Interviewer: This site mixes acidic side chains with histidines and nonpolar groups, across helices, strands and loops. How can a binder cover the greasy parts without stranding a charge? The target is a VOC domain-containing protein from Actinomycetes: MIRLRDVTYLVRDHAEALEFFVDALGFAVRQDETFDGGWRRVVVGPPGGGTGLVLALADDGAPVGRQAGTDVAFFLETDDFAAQHERMLRHGVHFREEPRREPYGTVAIFEDLYGGAWDLIEPPSA

The starting binder is a nanobody, numbered sequentially along its chain: QVQLQESGGGTVQPGGSLKLSCSAAPESGVIINAMGWFRQAPGQEREFVAGIRREGDRTYYADSVKGRFTISRDNAMNAVYLQMNSVKAEDTAVYYCAARLRFRSVRRIEGYQYWGQGTQVTVSS

The two are predicted to dock like this:
Amino acid sequence: MIRLRDVTYLVRDHAEALEFFVDALGFAVRQDETFDGGWRRVVVGPPGGGTGLVLALADDGAPVGRQAGTDVAFFLETDDFAAQHERMLRHGVHFREEPRREPYGTVAIFEDLYGGAWDLIEPPSA
Amino acid sequence: QVQLQESGGGTVQPGGSLKLSCSAAPESGVIINAMGWFRQAPGQEREFVAGIRREGDRTYYADSVKGRFTISRDNAMNAVYLQMNSVKAEDTAVYYCAARLRFRSVRRIEGYQYWGQGTQVTVSS
């Protein structure tokens, strides 16, 4: 069987990206190692596990914040929308909309530190 | 929604020091996420110098000033400061204070919505 282990998230600076994901979103650092040649491997993800983000330093021409063009690139699930939403607002995370109730849950689009679009989703209760 | 005012500019000799201040007056209910210093020399584009976030102690510097300049703030982010040490002729510029409300990259000019009028720093012998 196979699993999607990690996806690449392009960054311009590890320190600012870690600040966004760890402080504003509440992610954990899963790996932060420097190898010979100076290459740094930084992986973050939700504390409960699942697919992680490899925070990869990008060249000037790379599509930082635009990895899905103008579409929503990532979907962050929470079991407590109100608490997660409040945390993100406290840290200055911009939400493009007020939370909506949909058949698939409570949802709102937010922007990451590069203006890239994400969904925050709480699925409906069982 | 945020008014910014720089002060402390002037003339300084190479190798000397100067401290810039920026006062912030946000409207009621407006919370500043980060503040930064930018500078513009004649004929040049405005460039990042230093930045600081309201949350945490994390500071950011352009490579050209790292180790020489220090950004700091008061607890309420009503003022930020730029301590300029070991100044060089290339530091001559108009220095602008800027503020951002959204969590964006501190280094990128596009993330800042509010700007002061600028204060001149001249490094001359």

Designer: Every structure and outcome here comes from computation, with no binding measured. The starting nanobody has no reliable predicted placement on the target.

Interviewer: What does the first step, Arg53→Tyr in the binder's CDR2, do?

Designer: It is disfavored by the calculation. An aromatic ring replaces a positive charge, but neither version docks convincingly, so there are no contacts to compare.

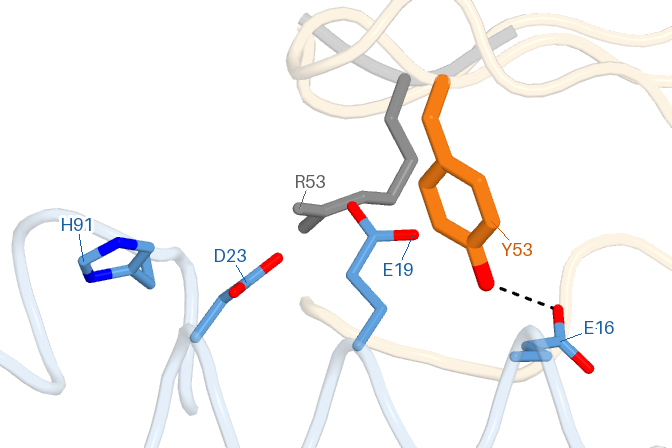
Arg53→Tyr near target Glu16, Glu19, Asp23 and His91, with the old side chain gray, the new one orange and target residues blue. These views use one predicted model apiece and draw its polar contacts as dashes; some don't hold up in repeat predictions, and the text doesn't count them.

Interviewer: And Arg53→Met?

Designer: The modelled interaction gets weaker. Methionine is flexible like arginine but uncharged, and the binder's placement remains uncertain.

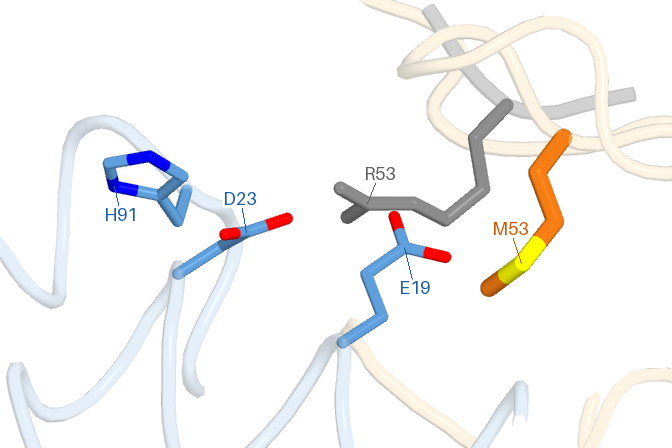
Arg53→Met near target Glu19, Asp23 and His91.

Interviewer: What about Arg53→Tyr and Arg54→Gln, with Phe103→Gly in CDR3?

Designer: The calculation disfavors the set. It removes positive charge from CDR2 and a ring from CDR3, and without a dependable pose I cannot divide the blame.

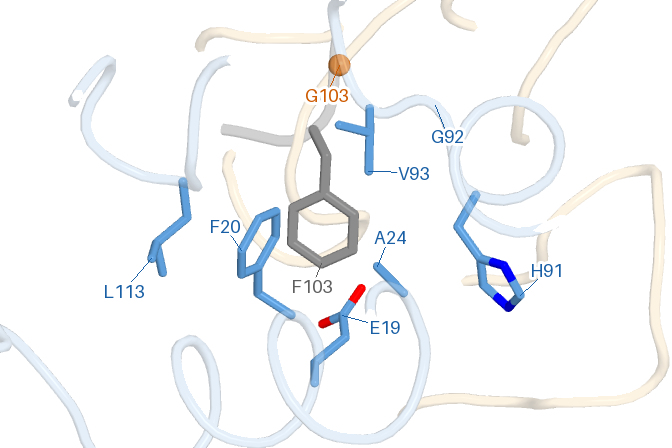
Phe103→Gly near target Phe20, Ala24 and Leu113.

Interviewer: Next come Arg53→Lys and, in CDR3, Leu101→Val, Phe103→His and Ser105→Ala.

Designer: These are disfavored too. CDR2 keeps its charge while the CDR3 side chains shrink, and no clear binding arrangement emerges.

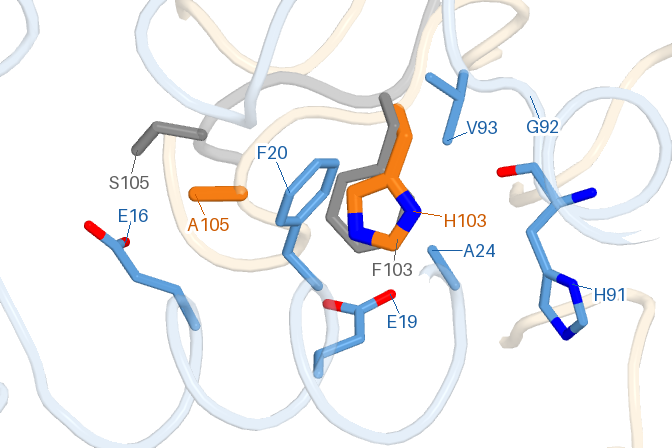
Phe103→His and Ser105→Ala near target Glu16, Glu19 and Phe20.

Interviewer: How does Tyr60→Phe in CDR2 fare?

Designer: The modelled interaction weakens. Only a hydroxyl is removed, but with both versions poorly placed, I cannot name a partner it loses.

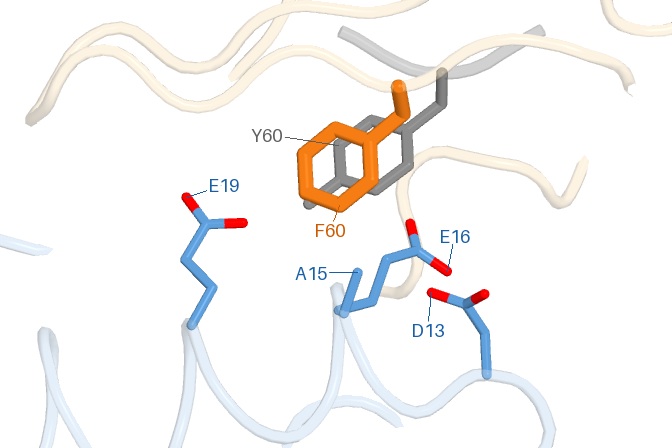
Tyr60→Phe near target Asp13, Ala15, Glu16 and Glu19.

Interviewer: And Phe103→Leu alone?

Designer: It is disfavored by the calculation. Leucine keeps the position hydrophobic without a ring, and docking is still unresolved. The starting sequence remains the current lead.

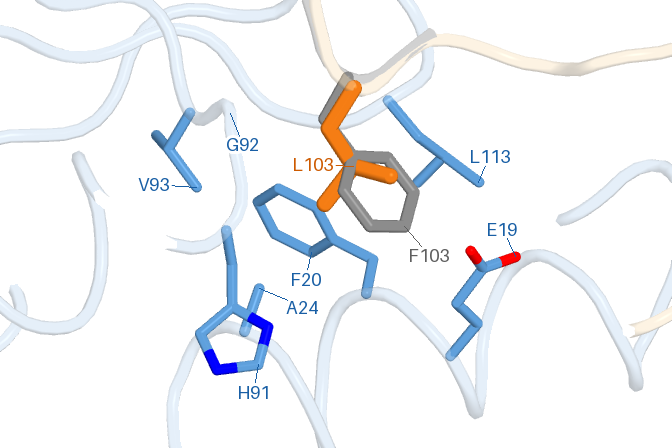
Phe103→Leu near target Phe20, Ala24 and Leu113.

Interviewer: What happens with Tyr60→Val, plus Arg100→Gly and Arg107→Tyr in CDR3?

Designer: The modelled interaction gets far stronger, and this becomes the current lead. A credible pose appears. Binder Tyr107 hydrogen-bonds to target Asp13 and rests against Asp13 and Glu16, pairing a hydroxyl with a carboxylate while its ring covers surface. Val60 only grazes Asp13, and Gly100 has no lasting contact, though glycine might let the loop bend differently. The mutations arrive together, so none takes sole credit.

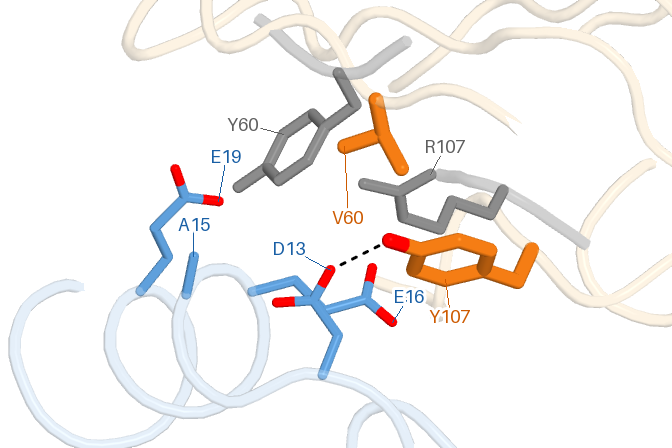
Tyr60→Val and Arg107→Tyr near target Asp13, Ala15 and Glu16.

Interviewer: From that lead, what about Phe103→Lys, Arg104→Val and Arg108→Leu, all in CDR3?

Designer: The calculation strongly disfavors them, and the pose dissolves. In the lead, Phe103 nestles against target Glu19, Phe20, Ala24, Gly92 and Leu113, a largely nonpolar patch that probably suits lysine poorly. Arg104 forms a salt bridge with target Glu111, which valine cannot. Arg108 touches target Tyr114 but lies near the like-charged Arg12; any relief from removing that repulsion does not rescue the set.

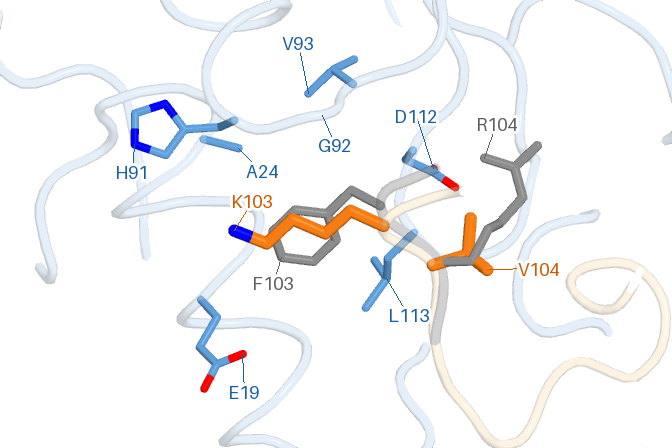
Phe103→Lys and Arg104→Val near target Ala24, Gly92, Asp112 and Leu113.

Interviewer: And Val60→Ile with the CDR3 mutations Arg102→His and Val106→Gly?

Designer: The modelled interaction becomes much weaker, with no trustworthy placement. The lead's Val60 contributes little contact, Arg102 leans on target His94, and Val106 hydrogen-bonds through its backbone to target Glu16. Glycine could keep that bond but might loosen the loop, a guess this combination cannot settle.

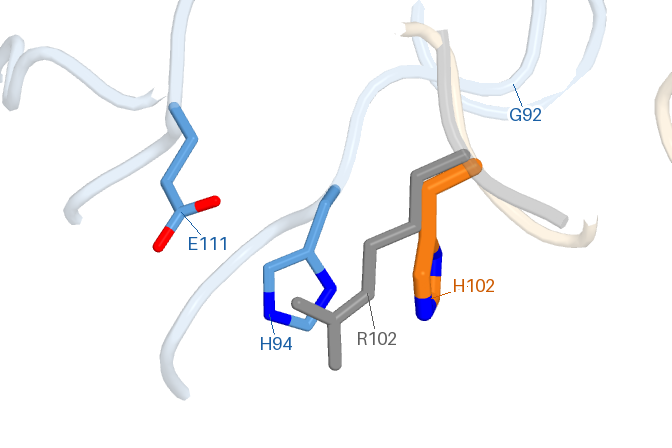
Arg102→His near target Gly92, His94 and Glu111.

Interviewer: What does Arg104→His do by itself?

Designer: The modelled interaction is essentially unchanged, and the lead keeps arginine. Arg104 lies against target Glu111 and Leu113 and makes the salt bridge, whereas histidine merely brushes Leu113. Losing that much to so little effect suggests the salt bridge is dispensable, perhaps because water competes for both charges.

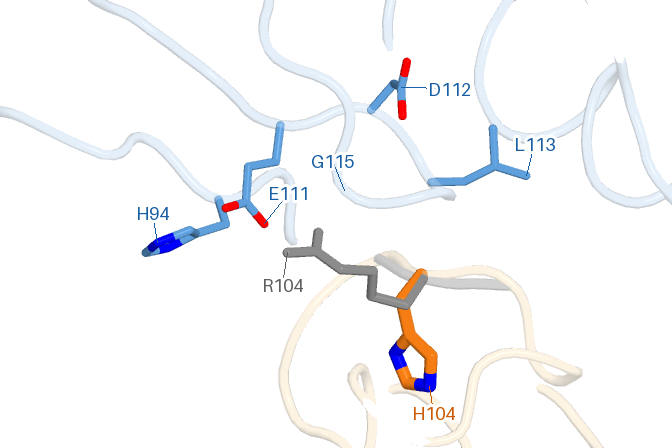
Arg104→His near target Glu111, Asp112 and Leu113.

Interviewer: What about Val60→Tyr, restoring the original residue?

Designer: It is favored by the calculation and joins the current lead. Where valine hardly reaches target Asp13, tyrosine lies against Glu16 and hydrogen-bonds to Glu19. Binder Glu55 also gains a hydrogen bond to target His91. The longer, hydroxyl-tipped side chain seems to suit this acidic helix, and the earlier gain evidently did not need valine.

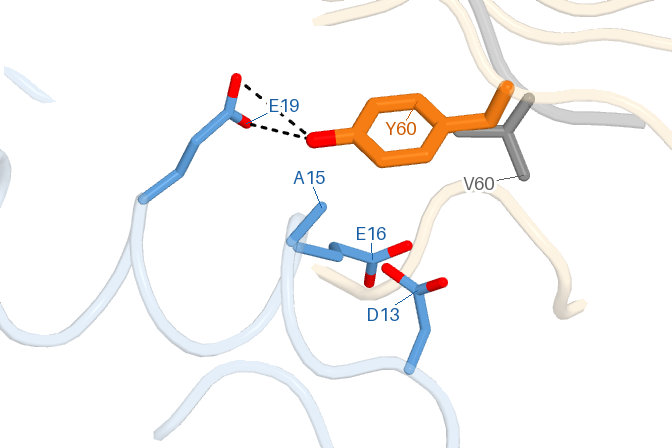
Val60→Tyr near target Asp13, Glu16 and Glu19.

Interviewer: The next step combines Arg58→Ile in CDR2 with Leu101→Met, Phe103→Tyr and Ser105→Gly.

Designer: It is heavily disfavored by the calculation, and no stable docking is predicted. Isoleucine cannot keep Arg58's salt bridge to target Glu19. Glycine lacks the hydroxyl of Ser105, which hydrogen-bonds to target Glu16. Tyrosine at 103 would bring a hydroxyl into the mostly nonpolar patch. Leu101 only skims target Gly92, but the individual costs are inseparable.

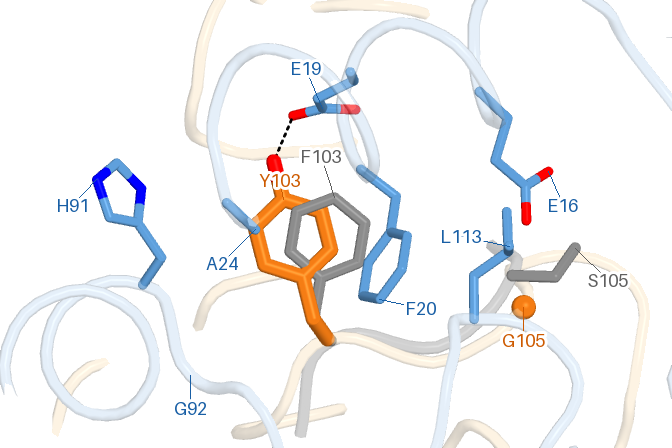
Phe103→Tyr and Ser105→Gly near target Glu16, Phe20, Ala24 and Leu113.

Interviewer: And Phe103→Gln alone?

Designer: The modelled interaction gets far weaker. Glutamine keeps the backbone-to-backbone hydrogen bond with target Gly92 and still touches Phe20 and Gly92, but loses the packing against Glu19, Ala24 and Leu113. I infer that the broad nonpolar ring is what matters, since the backbone bond survives and cannot compensate.

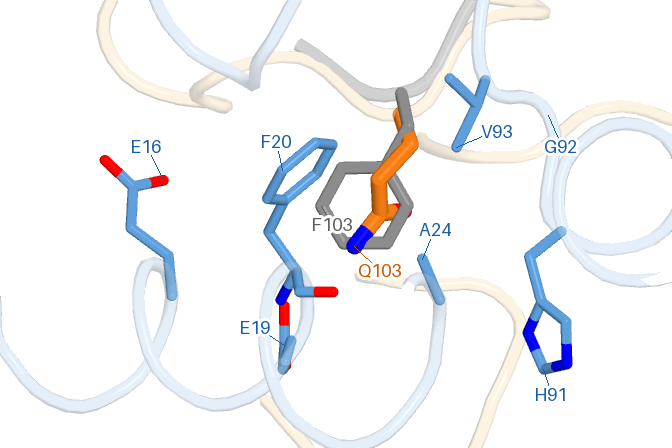
Phe103→Gln near target Glu19, Phe20, Ala24 and Gly92.

Interviewer: What comes of Arg53→Tyr and Glu55→Leu in CDR2, with Arg102→Tyr and Val106→Leu?

Designer: The calculation strongly favors them, and all are carried into the current lead. Position 53 trades salt bridges with target Glu16 and Glu19 for a hydrogen bond to Glu16 and packing on Glu19. Leu55 gives up the hydrogen bond to target His91 and settles against Arg90 and His91. Tyr102 keeps the contact with His94, and Leu106 keeps the backbone bond to Glu16.

Elsewhere, binder Arg54 and Tyr60 gain hydrogen bonds to the backbones of target Arg90 and Ala15, respectively. Binder Asn33 swaps its bond to the His91 backbone for packing on Gly92, while Arg58 stops packing on Glu19 and Phe103 on Gly92. Replacing charges with packing surface may lower the cost of shedding water, but no mutation is isolated. Arg53→Tyr was disfavored in the starting design, so either context matters or its companions carry it.

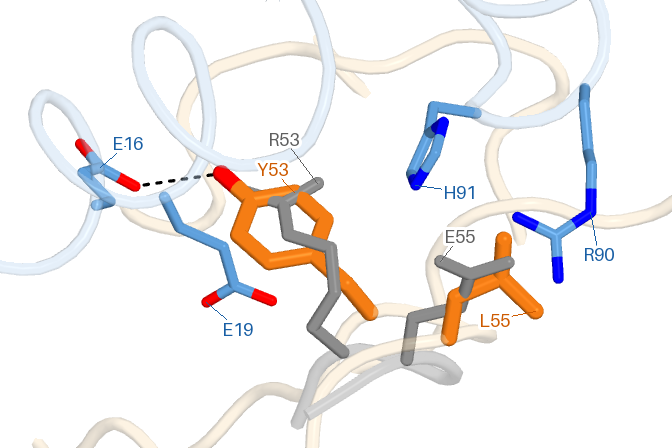
Arg53→Tyr and Glu55→Leu near target Glu16, Glu19, Arg90 and His91.

Interviewer: How about Tyr102→Asn, Ser105→Leu and Tyr107→Lys?

Designer: The modelled interaction is much weaker, and the placement turns unreliable. The rings lying on target His94 and on Asp13 and Glu16 are both gone. Leucine also cannot supply Ser105's hydrogen bond, and may crowd its place beside target Leu113 and Tyr114. Lysine's charge, though complementary to the nearby acids, does not save the combination.

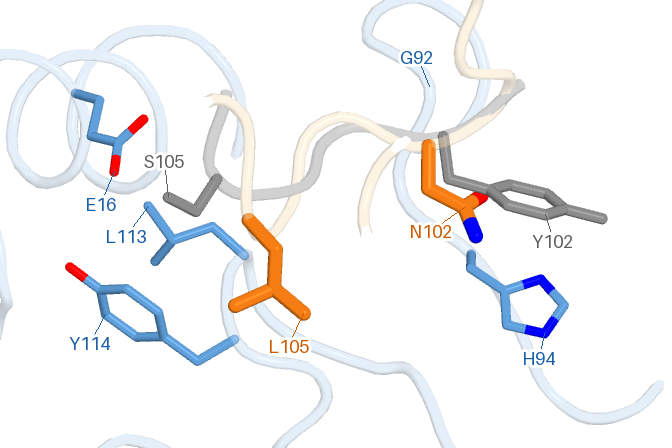
Ser105→Leu and Tyr102→Asn, overlaid on the earlier design's pose, near target Glu16, His94, Leu113 and Tyr114.

Interviewer: And Tyr102→Phe, Phe103→Arg, Leu106→Lys and Tyr107→Asn?

Designer: They are sharply disfavored by the calculation, again without a credible pose. Phenylalanine could still cover target His94, and lysine could keep the backbone bond to Glu16. Likelier culprits are a charge where Phe103 meets target Phe20 and Ala24, and the loss of Tyr107's ring, though neither is tested separately here.

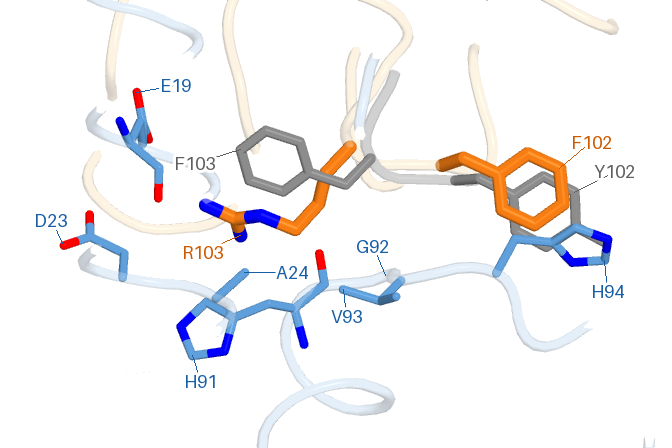
Phe103→Arg and Tyr102→Phe, overlaid on the earlier design's pose, near target Ala24, His91 and His94.

Interviewer: What does Ser105→Ala do alone?

Designer: The modelled interaction gets far weaker. Alanine retains the backbone bond with target Leu113 and the packing on Tyr114, but loses the hydrogen bond to Glu16. Binder Tyr107 shifts from target Asp13 toward Arg12, Tyr60 loses its bond to Ala15, and Phe103 parts from His91, while Arg108 gains contact with Tyr114. That small hydroxyl appears to hold the surrounding interface in register.

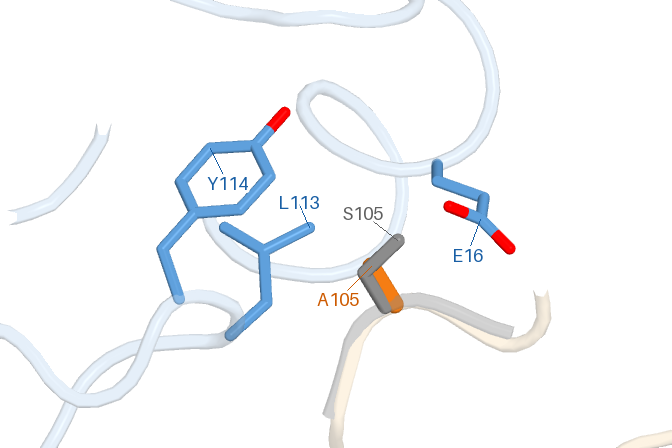
Ser105→Ala near target Glu16, Leu113 and Tyr114.

Interviewer: Which design is best overall?

Designer: The one carrying Arg53→Tyr, Glu55→Leu, Arg100→Gly, Arg102→Tyr, Val106→Leu and Arg107→Tyr. It has a confidently predicted interface, and the calculation favors it far above the start. Its sequence is: QVQLQESGGGTVQPGGSLKLSCSAAPESGVIINAMGWFRQAPGQEREFVAGIYRLGDRTYYADSVKGRFTISRDNAMNAVYLQMNSVKAEDTAVYYCAAGLYFRSLYRIEGYQYWGQGTQVTVSS

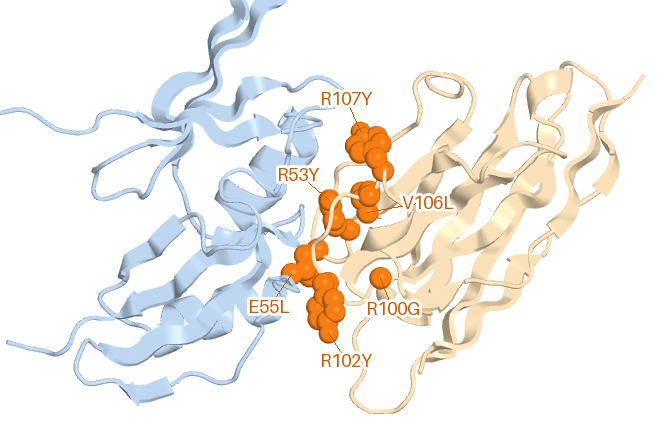
The whole final complex, with the target pale blue, the binder pale orange and side chains that differ from the start as orange spheres.

Interviewer: So what does this target want from a binder?

Designer: The predictions favor a nonpolar aromatic ring at binder 103, against target Phe20 and Ala24, and a small hydrogen-bond donor at 105, serving Glu16. Backbone bonds from these positions to target Gly92 and Leu113 help fasten CDR3. Along the acidic stretch of Asp13, Glu16 and Glu19, they favor tyrosine at 60 and, with evidence only from combinations, at 53 and 107. Leu55 against target Arg90 and His91, and Tyr102 against His94, also belong to a favored combination, while 104 tolerates arginine or histidine.

The predictions argue against a polar or smaller side chain at 103, removing the hydroxyl at 105, or shortening 60 to valine. Nor is positive charge automatically rewarded: the favored design meets these acids largely with neutral hydrogen-bond donors and close packing.